# An antibody Fv against a Bacillota helix-turn-helix domain

An asparagine sits in a loop of this target, a helix-turn-helix domain from Bacillota, with aromatic side chains of the antibody gathered around it. Beside it lies an acidic patch, faced by heavy-chain arginines. All structures and binding effects described here come from computation, not measurement.

Target sequence: MNINILKTLMEKENISMYRLSKLSGIENKSIWNIVNNKRKDPQISTVVKIAKALDLTNDEFAELCGYRKDD

Starting Fv: VH: QVQLQQSGPGLVKPSQTLSLTCGISGDSVSNRRASWNWLRQSPSRGLEWLGRTSLRSIWVNDYAVSMKSRITINPDTSRNQFSLQLNSVTPEDTAVYYCARNPRRYDPNPSSDNFVWGRGTLVTVSS VL: QSVLTQPPSASGTPGQRVTISCSGSSSNIGSSYVNWYQQVPGKPPKLLIYYNNKRLSGVSDRFSGSKSGTSASLAISGLQSEDEADYYCEAFDVSLDAFVFGGGTKLTVL

The predicted pose of the binder on its target:
């Protein structure tokens, strides 16, 4: 998961780490570890919970996951 | 064109509940691209954001931490409006109250229709 | 006191450039974008600058915004009498879980 993209998406919706935890159902400490790059490769299920909590488009989800067609 | 029409009493007694309603024309309260906000303004505290409601997969409310114990914001899809309830008011809650539409998410090409404020309602809390 | 700090007043003569500062912290301006509002007496605030430096459609190009570190600035060039108003900065604060505003700057056109 691209942490800089995650931080940008949270800024764009004005959502704190605490609020993301509540919306996604992921523990506060787990969100903190992800955002602060202490957990570098979260499971796909965790990434999907974050994406649903942020209500991402498919393009935004691809960017969050580090997927680009031209790579 | 999006417009917001505020209604509610201008005088509330201490310890009672302040209740305001914001009617929406030109948009739906269920529009997933919008957030529906309440703010207030007083000479002593200036502008304060109170909270918002928005529709994601379900209705989601965000409240300022300072207000969280006393505030409720509710959408009403049948009447196309959203409400503010503030419990246990004191004279410090005297202010002009505004409802506002903002984009729920950053819009790289924002228009004035995305940022709409009601005209405001003066609410006085006094015996 | 307001969470964001603005000078309480500013002034200029017609045609001049005026700047209004907004000082915050790492939990607000340092971690989120800044908006600027204009408020004329008897009316609600009107958004001028969105996301640090983007003018809304219909806002004069005489208005510009900038952000650096934990501070932001609104500049008004070619000052005109109709620019006389109160101006507020706004940012999201991640520790307060709320949008926070400056105390406002009353701009007088002399």
């Amino acid at each position: 998961m691209n942490i800089n993209i995650l931080k940008t998406l949270m800024e764009k919706e004005n959502i704190s780490m605490y609020r993301l935890s509540k919306l996604s159902g992921i523990e506060n400490k787990s969100i903190w570890n992800i955002v602060n790059n202490k957990r570098k490769d979260p499971q796909i299920s965790t990434v999907v919970k974050i994406a649903k909590a942020l209500d991402l488009t498919n393009d935004e989800f691809a960017e969050l996951c580090g997927y680009r067609k031209d790579d | 064109q999006v417009q917001l029409q505020q209604s509610g009493p201008g005088l509330v007694k201490p310890s009672q509940t302040l209740s305001l309603t914001c009617g929406i024309s030109g948009d739906s309260v269920s529009n997933r691209r919008a957030s529906w906000n309440w703010l207030r303004q007083s000479p002593s505290r200036g502008l304060e954001w109170l909270g918002r409601t928005s529709l994601r997969s379900i209705w989601v409310n965000d409240y300022a931490v300072s207000m969280k114990s006393r505030i409720t914001i509710n959408p009403d899809t049948s009447r196309n409006q959203f409400s503010l309830q503030l419990n246990s008011v004191t004279p410090e809650d005297t202010a002009v109250y505004y409802c506002a539409r903002n984009p729920r998410r950053y819009d790289p090409n924002p228009s004035s229709d995305n940022f709409v404020w009601g005209r405001g309602t003066l609410v006085t809390v006094s015996s | 006191q307001s969470v964001l700090t603005q000078p309480p007043s500013a002034s200029g003569t017609p045609g001049q450039r005026v700047t209004i500062s907004c000082s915050g912290s790492s939990s607000n301006i340092g971690s989120s974008y800044v908006n600027w509002y204009q408020q004329v007496p008897g009316k609600p605030p009107k958004l001028l600058i969105y996301y640090n430096n983007k003018r809304l459609s219909g806002v004069s190009d005489r208005f510009s915004g900038s952000k650096s570190g934990t501070s932001a600035s609104l500049a008004i060039s070619g000052l005109q009498s109709e620019d006389e108003a109160d101006y507020y900065c706004e940012a999201f604060d991640v520790s307060l879980d709320a949008f926070v505003f400056g105390g406002g700057t009353k701009l007088t056109v002399l």

Numbering runs sequentially along each chain and follows no antibody scheme. Each variant is built on the best design so far, called the reference, and replaces it only if predicted to bind better.

## Light-chain CDR3 and the heavy-chain loops

Problem: How does the variant with light-chain Phe92Tyr and Asp97Tyr stack up against the reference in predicted binding?

Solution: Behind it. In CDR3, Phe92 rests against target Asn14 and Asp97 hydrogen-bonds to target Ser16. Both swaps add bulk, which may crowd this loop, but the variant has no reliable pose to confirm that.

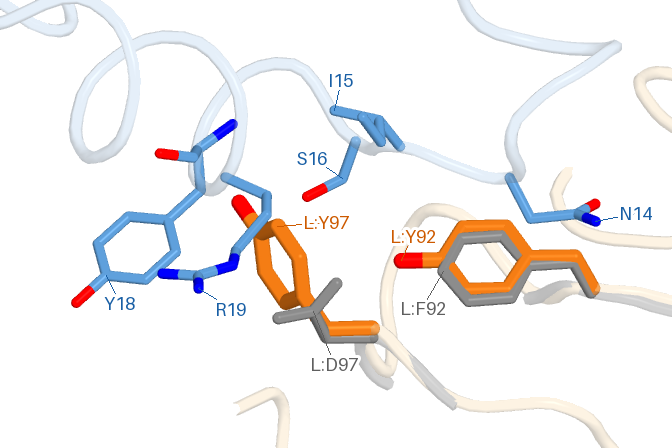
Light-chain Phe92Tyr and Asp97Tyr, overlaid on the earlier pose near target Asn14, Ser16 and Arg19, with old side chains gray, new ones orange and target residues blue. Only one of the repeated predictions is pictured each time, with dashes for its possible hydrogen bonds; the discussion ignores those that don't recur across predictions.

Problem: Do heavy-chain Arg56Tyr, Arg104Gln and Tyr106Glu, with light-chain Phe99Leu, affect predicted binding?

Solution: They seem to: it weakens greatly. Both arginines form salt bridges with target Glu13, and Arg104 also reaches target Asp55. Tyr106 lies against target Lys12, and Phe99 against target Asn14. The new contacts are uncertain, but removing positive charge and adding negative charge plausibly suits an acidic patch poorly.

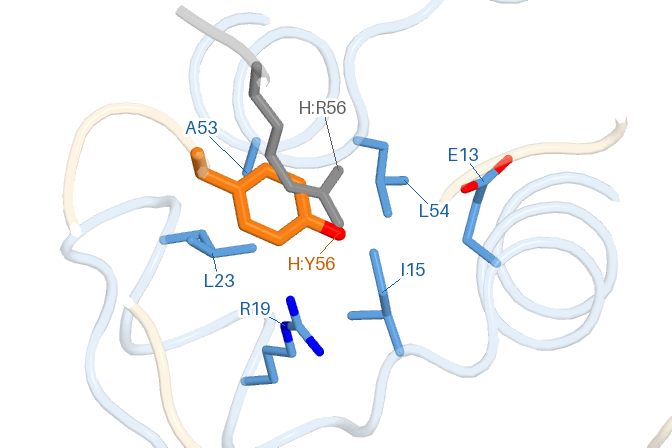
Heavy-chain Arg56Tyr near target Glu13, Leu23 and Leu54.

Problem: Would heavy-chain Asn61Trp with light-chain Phe92Gln be predicted to bind better or worse?

Solution: Much worse than the reference, with no dependable pose. Asn61 bonds to target Arg19 through its backbone, which tryptophan could do too if its large ring fits. Glutamine removes the flat surface that Phe92 offers target Asn14. Either swap could be responsible.

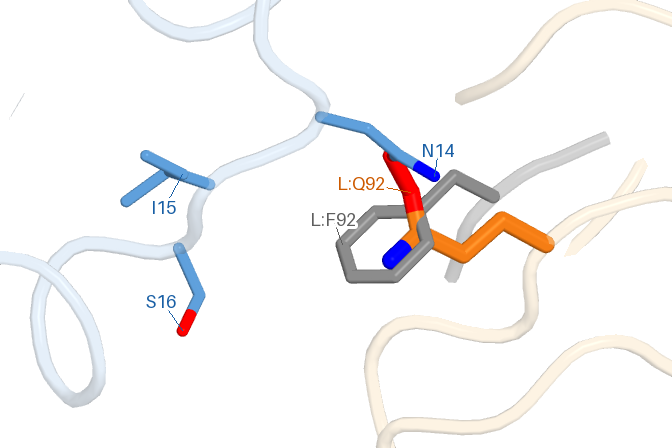
Light-chain Phe92Gln beside target Asn14, Ile15 and Ser16.

Problem: How do heavy-chain Arg52Thr and Arg104Lys, with light-chain Tyr33Asp and Phe92Leu, compare with the reference in predicted affinity?

Solution: They fall far short, and the binder's placement becomes uncertain. Arg52 bonds to the backbone of target Asn14, probably beyond threonine's reach. Lysine keeps the charge of Arg104 but lacks its broad hydrogen-bonding head. Two rings also leave target Asn14, and Asp33 puts an acid where tyrosine touched target Glu11.

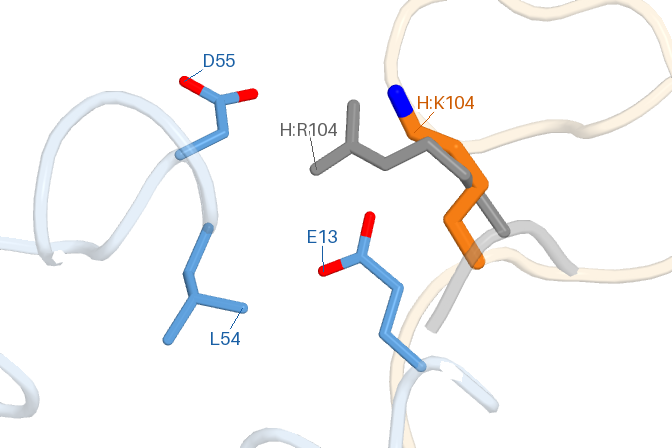
Heavy-chain Arg104Lys, overlaid on the earlier pose beside target Glu13, Leu54 and Asp55.

## The acidic patch and the asparagine loop

Problem: Are heavy-chain Arg32Val and light-chain Phe99Gln expected to enhance or reduce affinity?

Solution: They are expected to reduce it sharply. Valine cannot reproduce the salt bridge from Arg32 in CDR1 to target Asp55, and glutamine replaces a ring against target Asn14. Without a trustworthy pose, their shares of the loss remain unknown.

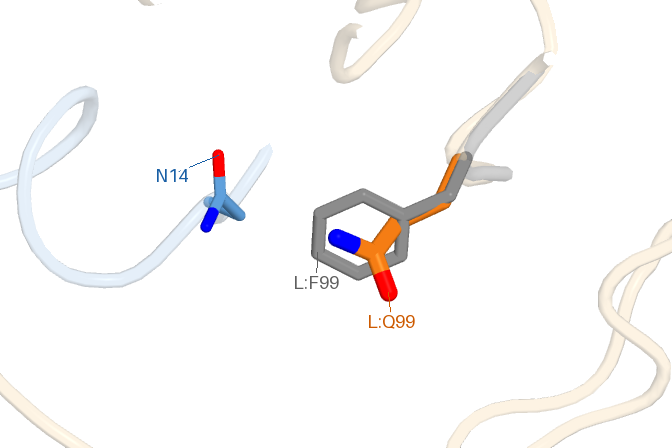
Light-chain Phe99Gln, overlaid on the earlier pose beside target Asn14.

Problem: Is predicted binding lost or gained with heavy-chain Arg104Ser and Tyr106Leu, plus light-chain Ser32Asn and Tyr33Ser?

Solution: It declines steeply, leaving no clear pose. Serine is short and neutral, so it is unlikely to span target Glu13 and Asp55 as Arg104 does, or cover target Glu11 and Asn14 as Tyr33 does. Leu106 could in principle keep the backbone bond to target Lys12, while Ser32 only grazes the target to begin with.

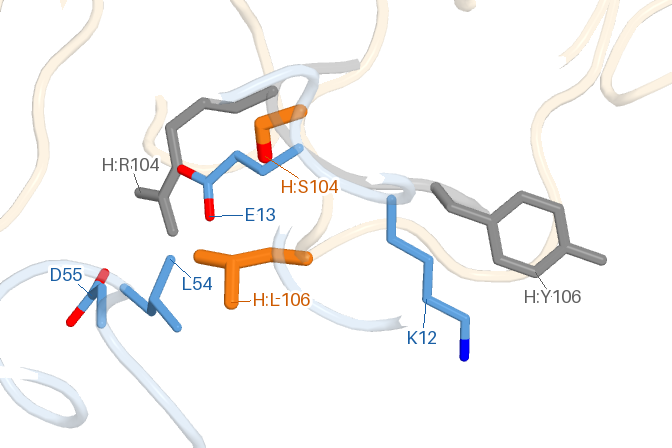
Heavy-chain Arg104Ser and Tyr106Leu, overlaid on the earlier pose near target Lys12, Glu13 and Asp55.

Problem: How do light-chain Phe92Asp and Val94Pro stack up against the reference in predicted binding?

Solution: Far behind it. Aspartate puts a charge where a ring lay against target Asn14. Val94 only brushes target Ser16, but proline restricts the backbone and could reshape CDR3. Both explanations are tentative, since the variant cannot be placed reliably.

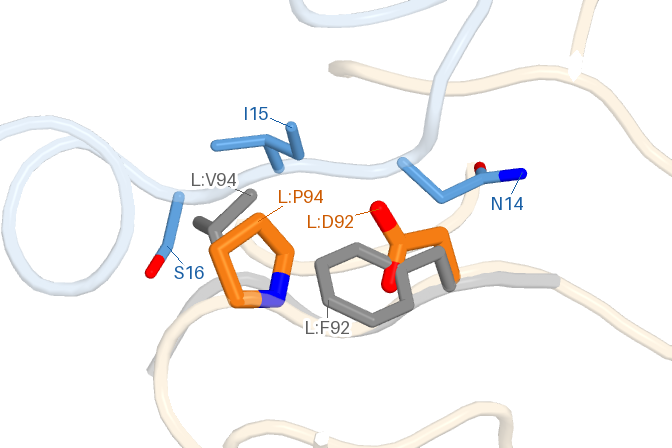
Light-chain Phe92Asp and Val94Pro, overlaid on the earlier pose along target Asn14, Ile15 and Ser16.

Problem: Does heavy-chain Ser112Asp, with light-chain Phe92Pro, Asp97Asn and Phe99Tyr, affect predicted binding?

Solution: It seems to: binding weakens greatly, and the pose is unresolved. Ser112 has no lasting target contact. The other swaps alter both phenylalanines at target Asn14 and neutralize the partner of target Ser16, so disruption of light-chain CDR3 is a plausible cause.

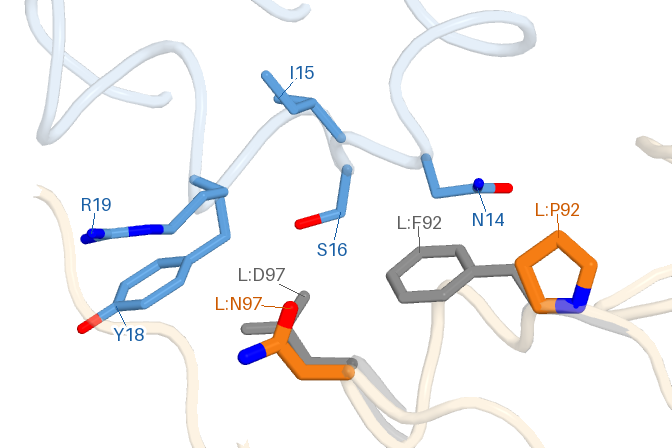
Light-chain Asp97Asn and Phe92Pro, overlaid on the earlier pose near target Asn14, Ser16 and Arg19.

## Light-chain CDR1 and the CDR3 loops

Problem: Would heavy-chain Pro110Leu with light-chain Tyr33His be predicted to bind better or worse?

Solution: Better, and this becomes the reference. Tyr33 touched target Glu11 and Asn14 and hydrogen-bonded to the latter, whereas the smaller histidine touches and bonds to Glu11. Light-chain Tyr51 and Val94 settle against target Lys12 and Ser16 respectively, while heavy-chain Arg105 loses its bond to the target Asp55 backbone. Position 110 stays out of steady contact but might alter loop shape, so neither swap earns sole credit.

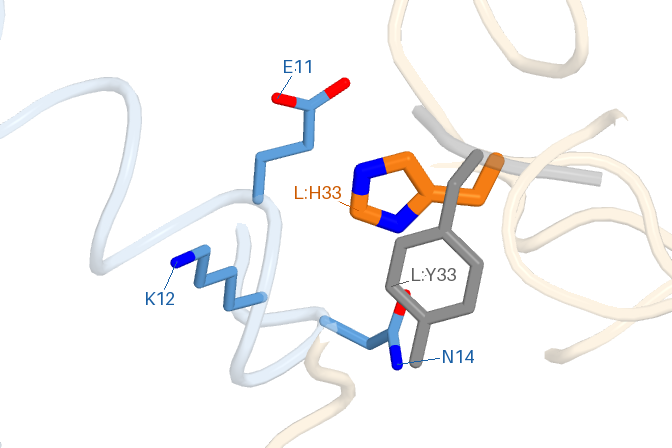
Light-chain Tyr33His beside target Glu11, Lys12 and Asn14.

Problem: How do light-chain Ser31His and Asp97Gln compare with the reference in predicted affinity?

Solution: They fall far short, with no convincing pose. Ser31 just skims target Glu11. Asp97 bonds to target Ser16 and now also touches target Arg19, so a short, negative side chain may suit this spot better than glutamine.

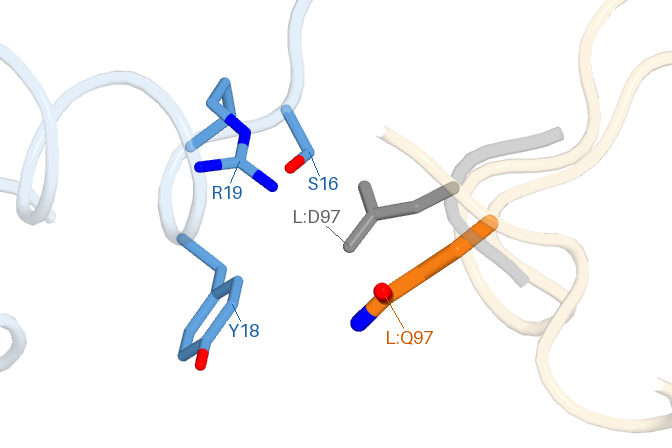
Light-chain Asp97Gln near target Ser16, Tyr18 and Arg19.

Problem: Are heavy-chain Pro108Glu and light-chain Val94Thr expected to enhance or reduce affinity?

Solution: They are expected to enhance it, and both are carried forward. Threonine keeps valine's branched shape and its contact with target Ser16, adding a hydroxyl that may suit a polar neighbor. Pro108 grazed target Lys12, while Glu108 makes no persistent contact. Light-chain His33 trades a hydrogen bond to target Glu11 for one to Asn14. These small shifts do not clearly explain the gain.

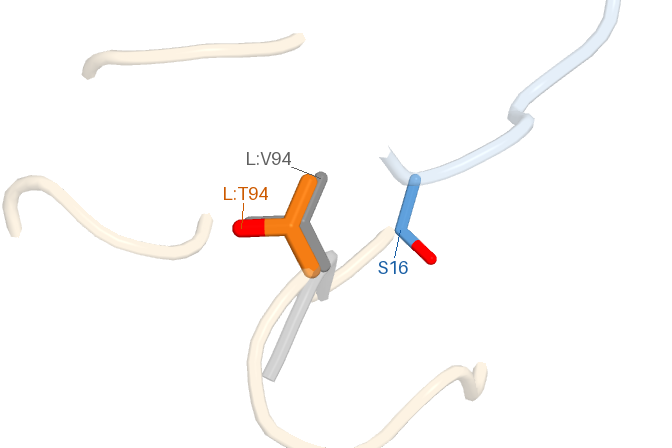
Light-chain Val94Thr beside target Ser16.

Problem: Is predicted binding lost or gained with heavy-chain Asn102Asp and light-chain His33Tyr?

Solution: It declines steeply. His33 touches target Glu11 and bonds to its backbone and to target Asn14. Tyrosine touches both residues but keeps only the Asn14 bond. Position 102 has no steady contact either way, and heavy-chain Asp107 loses a salt bridge that it makes to target Lys12 in the reference. These losses may contribute, but hardly explain so large a drop.

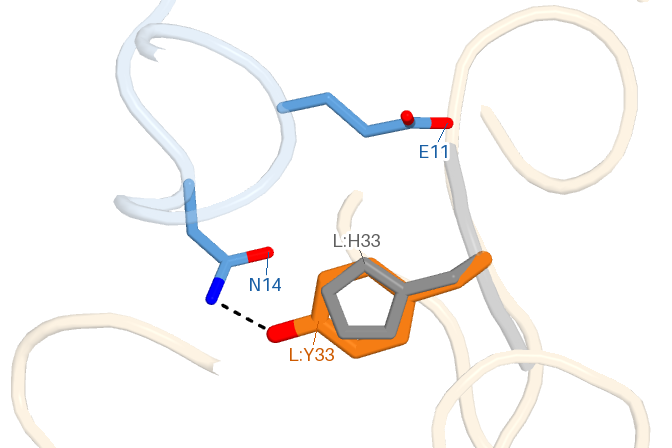
Light-chain His33Tyr beside target Glu11 and Asn14.

Problem: How do heavy-chain Tyr106Pro and light-chain His33Tyr stack up against the reference in predicted binding?

Solution: Roughly level, so the reference stays. Proline gives up the backbone bond from Tyr106 to target Lys12, and the heavy-chain Asp107 salt bridge goes again. Tyr33 lies against target Glu11 and Lys12 without histidine's hydrogen bonds. Perhaps in compensation, heavy-chain Arg52 and Arg105 gain bonds to the backbones of target Glu13 and Asp55 respectively.

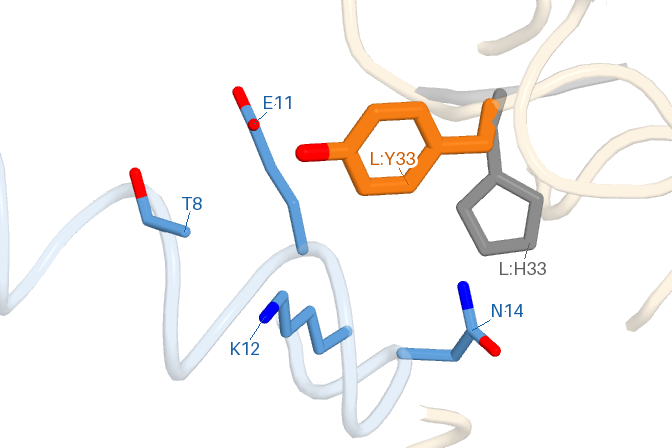
Light-chain His33Tyr near target Thr8, Glu11, Lys12 and Asn14.

Problem: Do heavy-chain Val60Ile, Asn102Asp and Tyr106Pro, with light-chain His33Tyr, affect predicted binding?

Solution: They seem to: it improves, and all four enter the reference. Isoleucine keeps the CDR2 contact with target Leu23, offering it slightly more nonpolar surface. Tyr33 again exchanges hydrogen bonds for contact with target Glu11 and Lys12. Asp102 and Pro106 make no stable contact, and target Lys12 loses its bonds to heavy-chain positions 106 and 107. Heavy-chain Arg105 regains the target Asp55 backbone, and light-chain Phe92 reaches target Ile15.

Val60Ile is the only swap not seen before, but it is never tested alone. The others appear in poorer or level variants, so their value seems to depend on the combination.

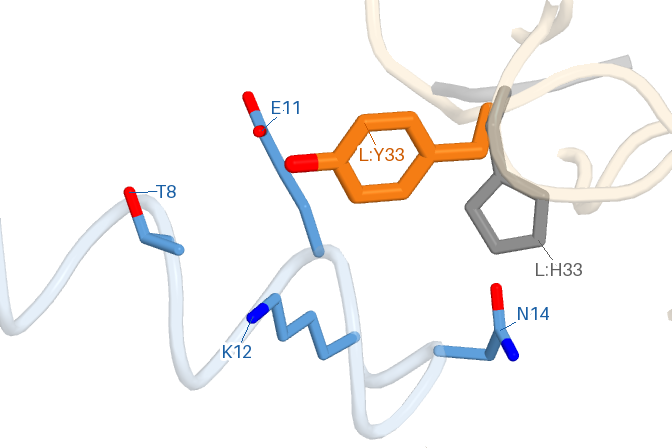
Light-chain His33Tyr with target Thr8, Glu11, Lys12 and Asn14 around it.

## Light-chain rings and heavy-chain arginines

Problem: Would light-chain Tyr33Ile and Phe92Leu be predicted to bind better or worse?

Solution: Much worse than the reference, with no settled pose. Tyr33 covers target Glu11 and Lys12, and Phe92 covers target Asn14 and Ile15. Both replacements are hydrophobic, which suggests that ring shape matters at one or both positions.

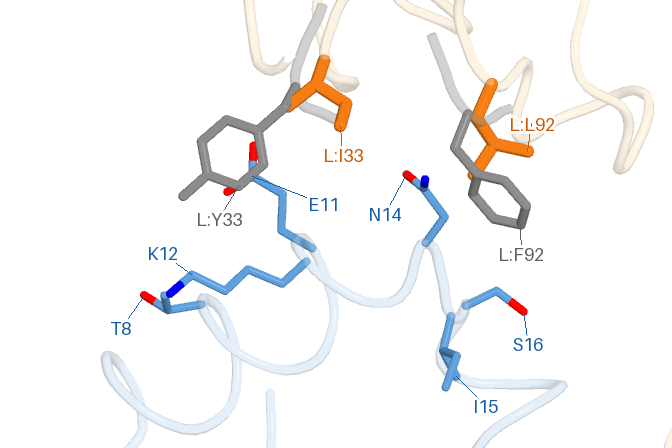
Light-chain Tyr33Ile and Phe92Leu near target Glu11, Lys12, Asn14 and Ile15.

Problem: How do heavy-chain Arg52Phe and Arg105Gln compare with the reference in predicted affinity?

Solution: They fall far short, and the new contacts cannot be read reliably. Arg52 bonds to the backbones of target Glu13 and Asn14, which a phenyl ring cannot do. Arg105 forms salt bridges with target Glu13 and Glu60 and bonds to the backbones of target Leu54 and Asp55. Shorter, neutral glutamine probably cannot sustain that network.

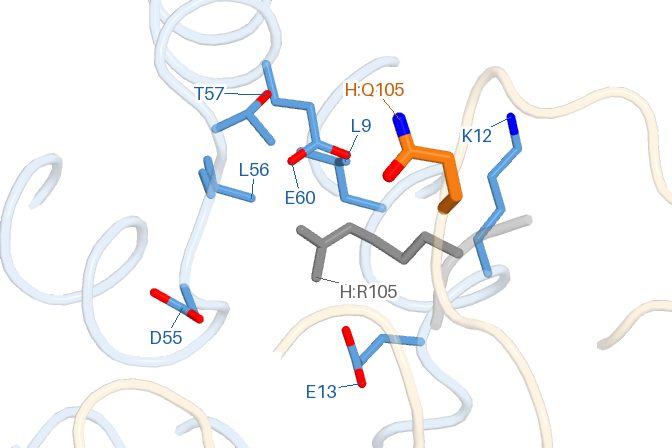
Heavy-chain Arg105Gln, overlaid on the earlier pose among target Lys12, Glu13, Asp55 and Glu60.

Problem: Are heavy-chain Arg56Tyr and light-chain Thr94Val expected to enhance or reduce affinity?

Solution: They are expected to reduce it. Tyr56 touches target Glu13 and Leu23, but turns the Glu13 salt bridge into a hydrogen bond and drops the contact with target Asp55. Val94 only brushes target Ser16. Heavy-chain Asn61 also loses its bond to target Arg19, and heavy-chain Arg104 its salt bridge to target Asp55. Weaker charge pairing is a likely contributor.

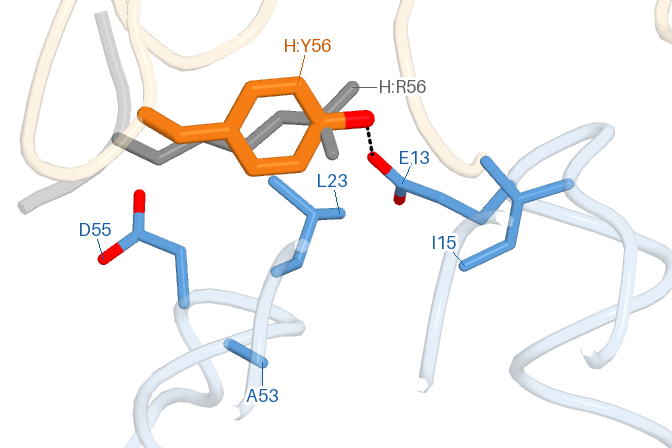
Heavy-chain Arg56Tyr near target Glu13, Leu23 and Asp55.

## What the target wants from a binder

The best design carries heavy-chain Val60Ile, Asn102Asp, Tyr106Pro, Pro108Glu and Pro110Leu, plus light-chain Val94Thr, with light-chain position 33 back at tyrosine. It is predicted to bind far better than the start, through a confidently modelled interface.

Final Fv: VH: QVQLQQSGPGLVKPSQTLSLTCGISGDSVSNRRASWNWLRQSPSRGLEWLGRTSLRSIWINDYAVSMKSRITINPDTSRNQFSLQLNSVTPEDTAVYYCARDPRRPDENLSSDNFVWGRGTLVTVSS VL: QSVLTQPPSASGTPGQRVTISCSGSSSNIGSSYVNWYQQVPGKPPKLLIYYNNKRLSGVSDRFSGSKSGTSASLAISGLQSEDEADYYCEAFDTSLDAFVFGGGTKLTVL

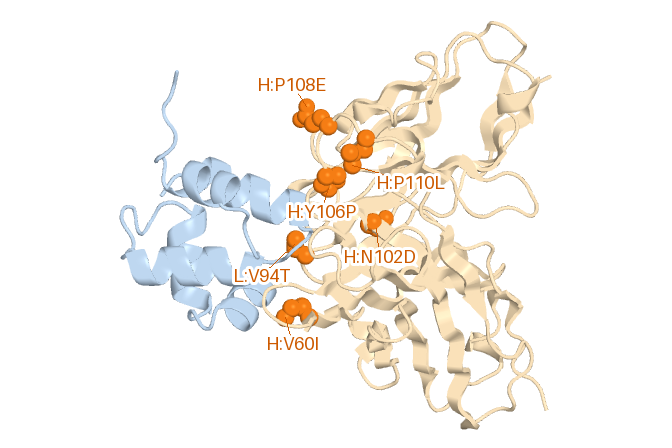
The whole final complex, with the target pale blue, the binder pale orange and side chains that differ from the start as orange spheres.

The predictions favor arginines at heavy-chain positions 32, 52, 56, 104 and 105, where they meet target Glu13, Asp55, Glu60 and the nearby backbone. They also favor a branched hydrophobic residue at heavy-chain 60 against target Leu23, and retain heavy-chain Asn61 and Asp62 at target Arg19.

On the light chain, they favor phenylalanines at 92 and 99 against target Asn14, and threonine at 94 and aspartate at 97 beside target Ser16. Position 33 takes a ring, tyrosine or histidine depending on its neighbors, against target Glu11, with light-chain Tyr51 nearby on target Lys12.

Heavy-chain CDR3 positions 102, 106, 108 and 110 can accept change in the right combination. Because swaps always come in groups, individual preferences remain inferences, but the predictions consistently disfavor variants that replace the interface arginines, the two phenylalanines or light-chain Asp97.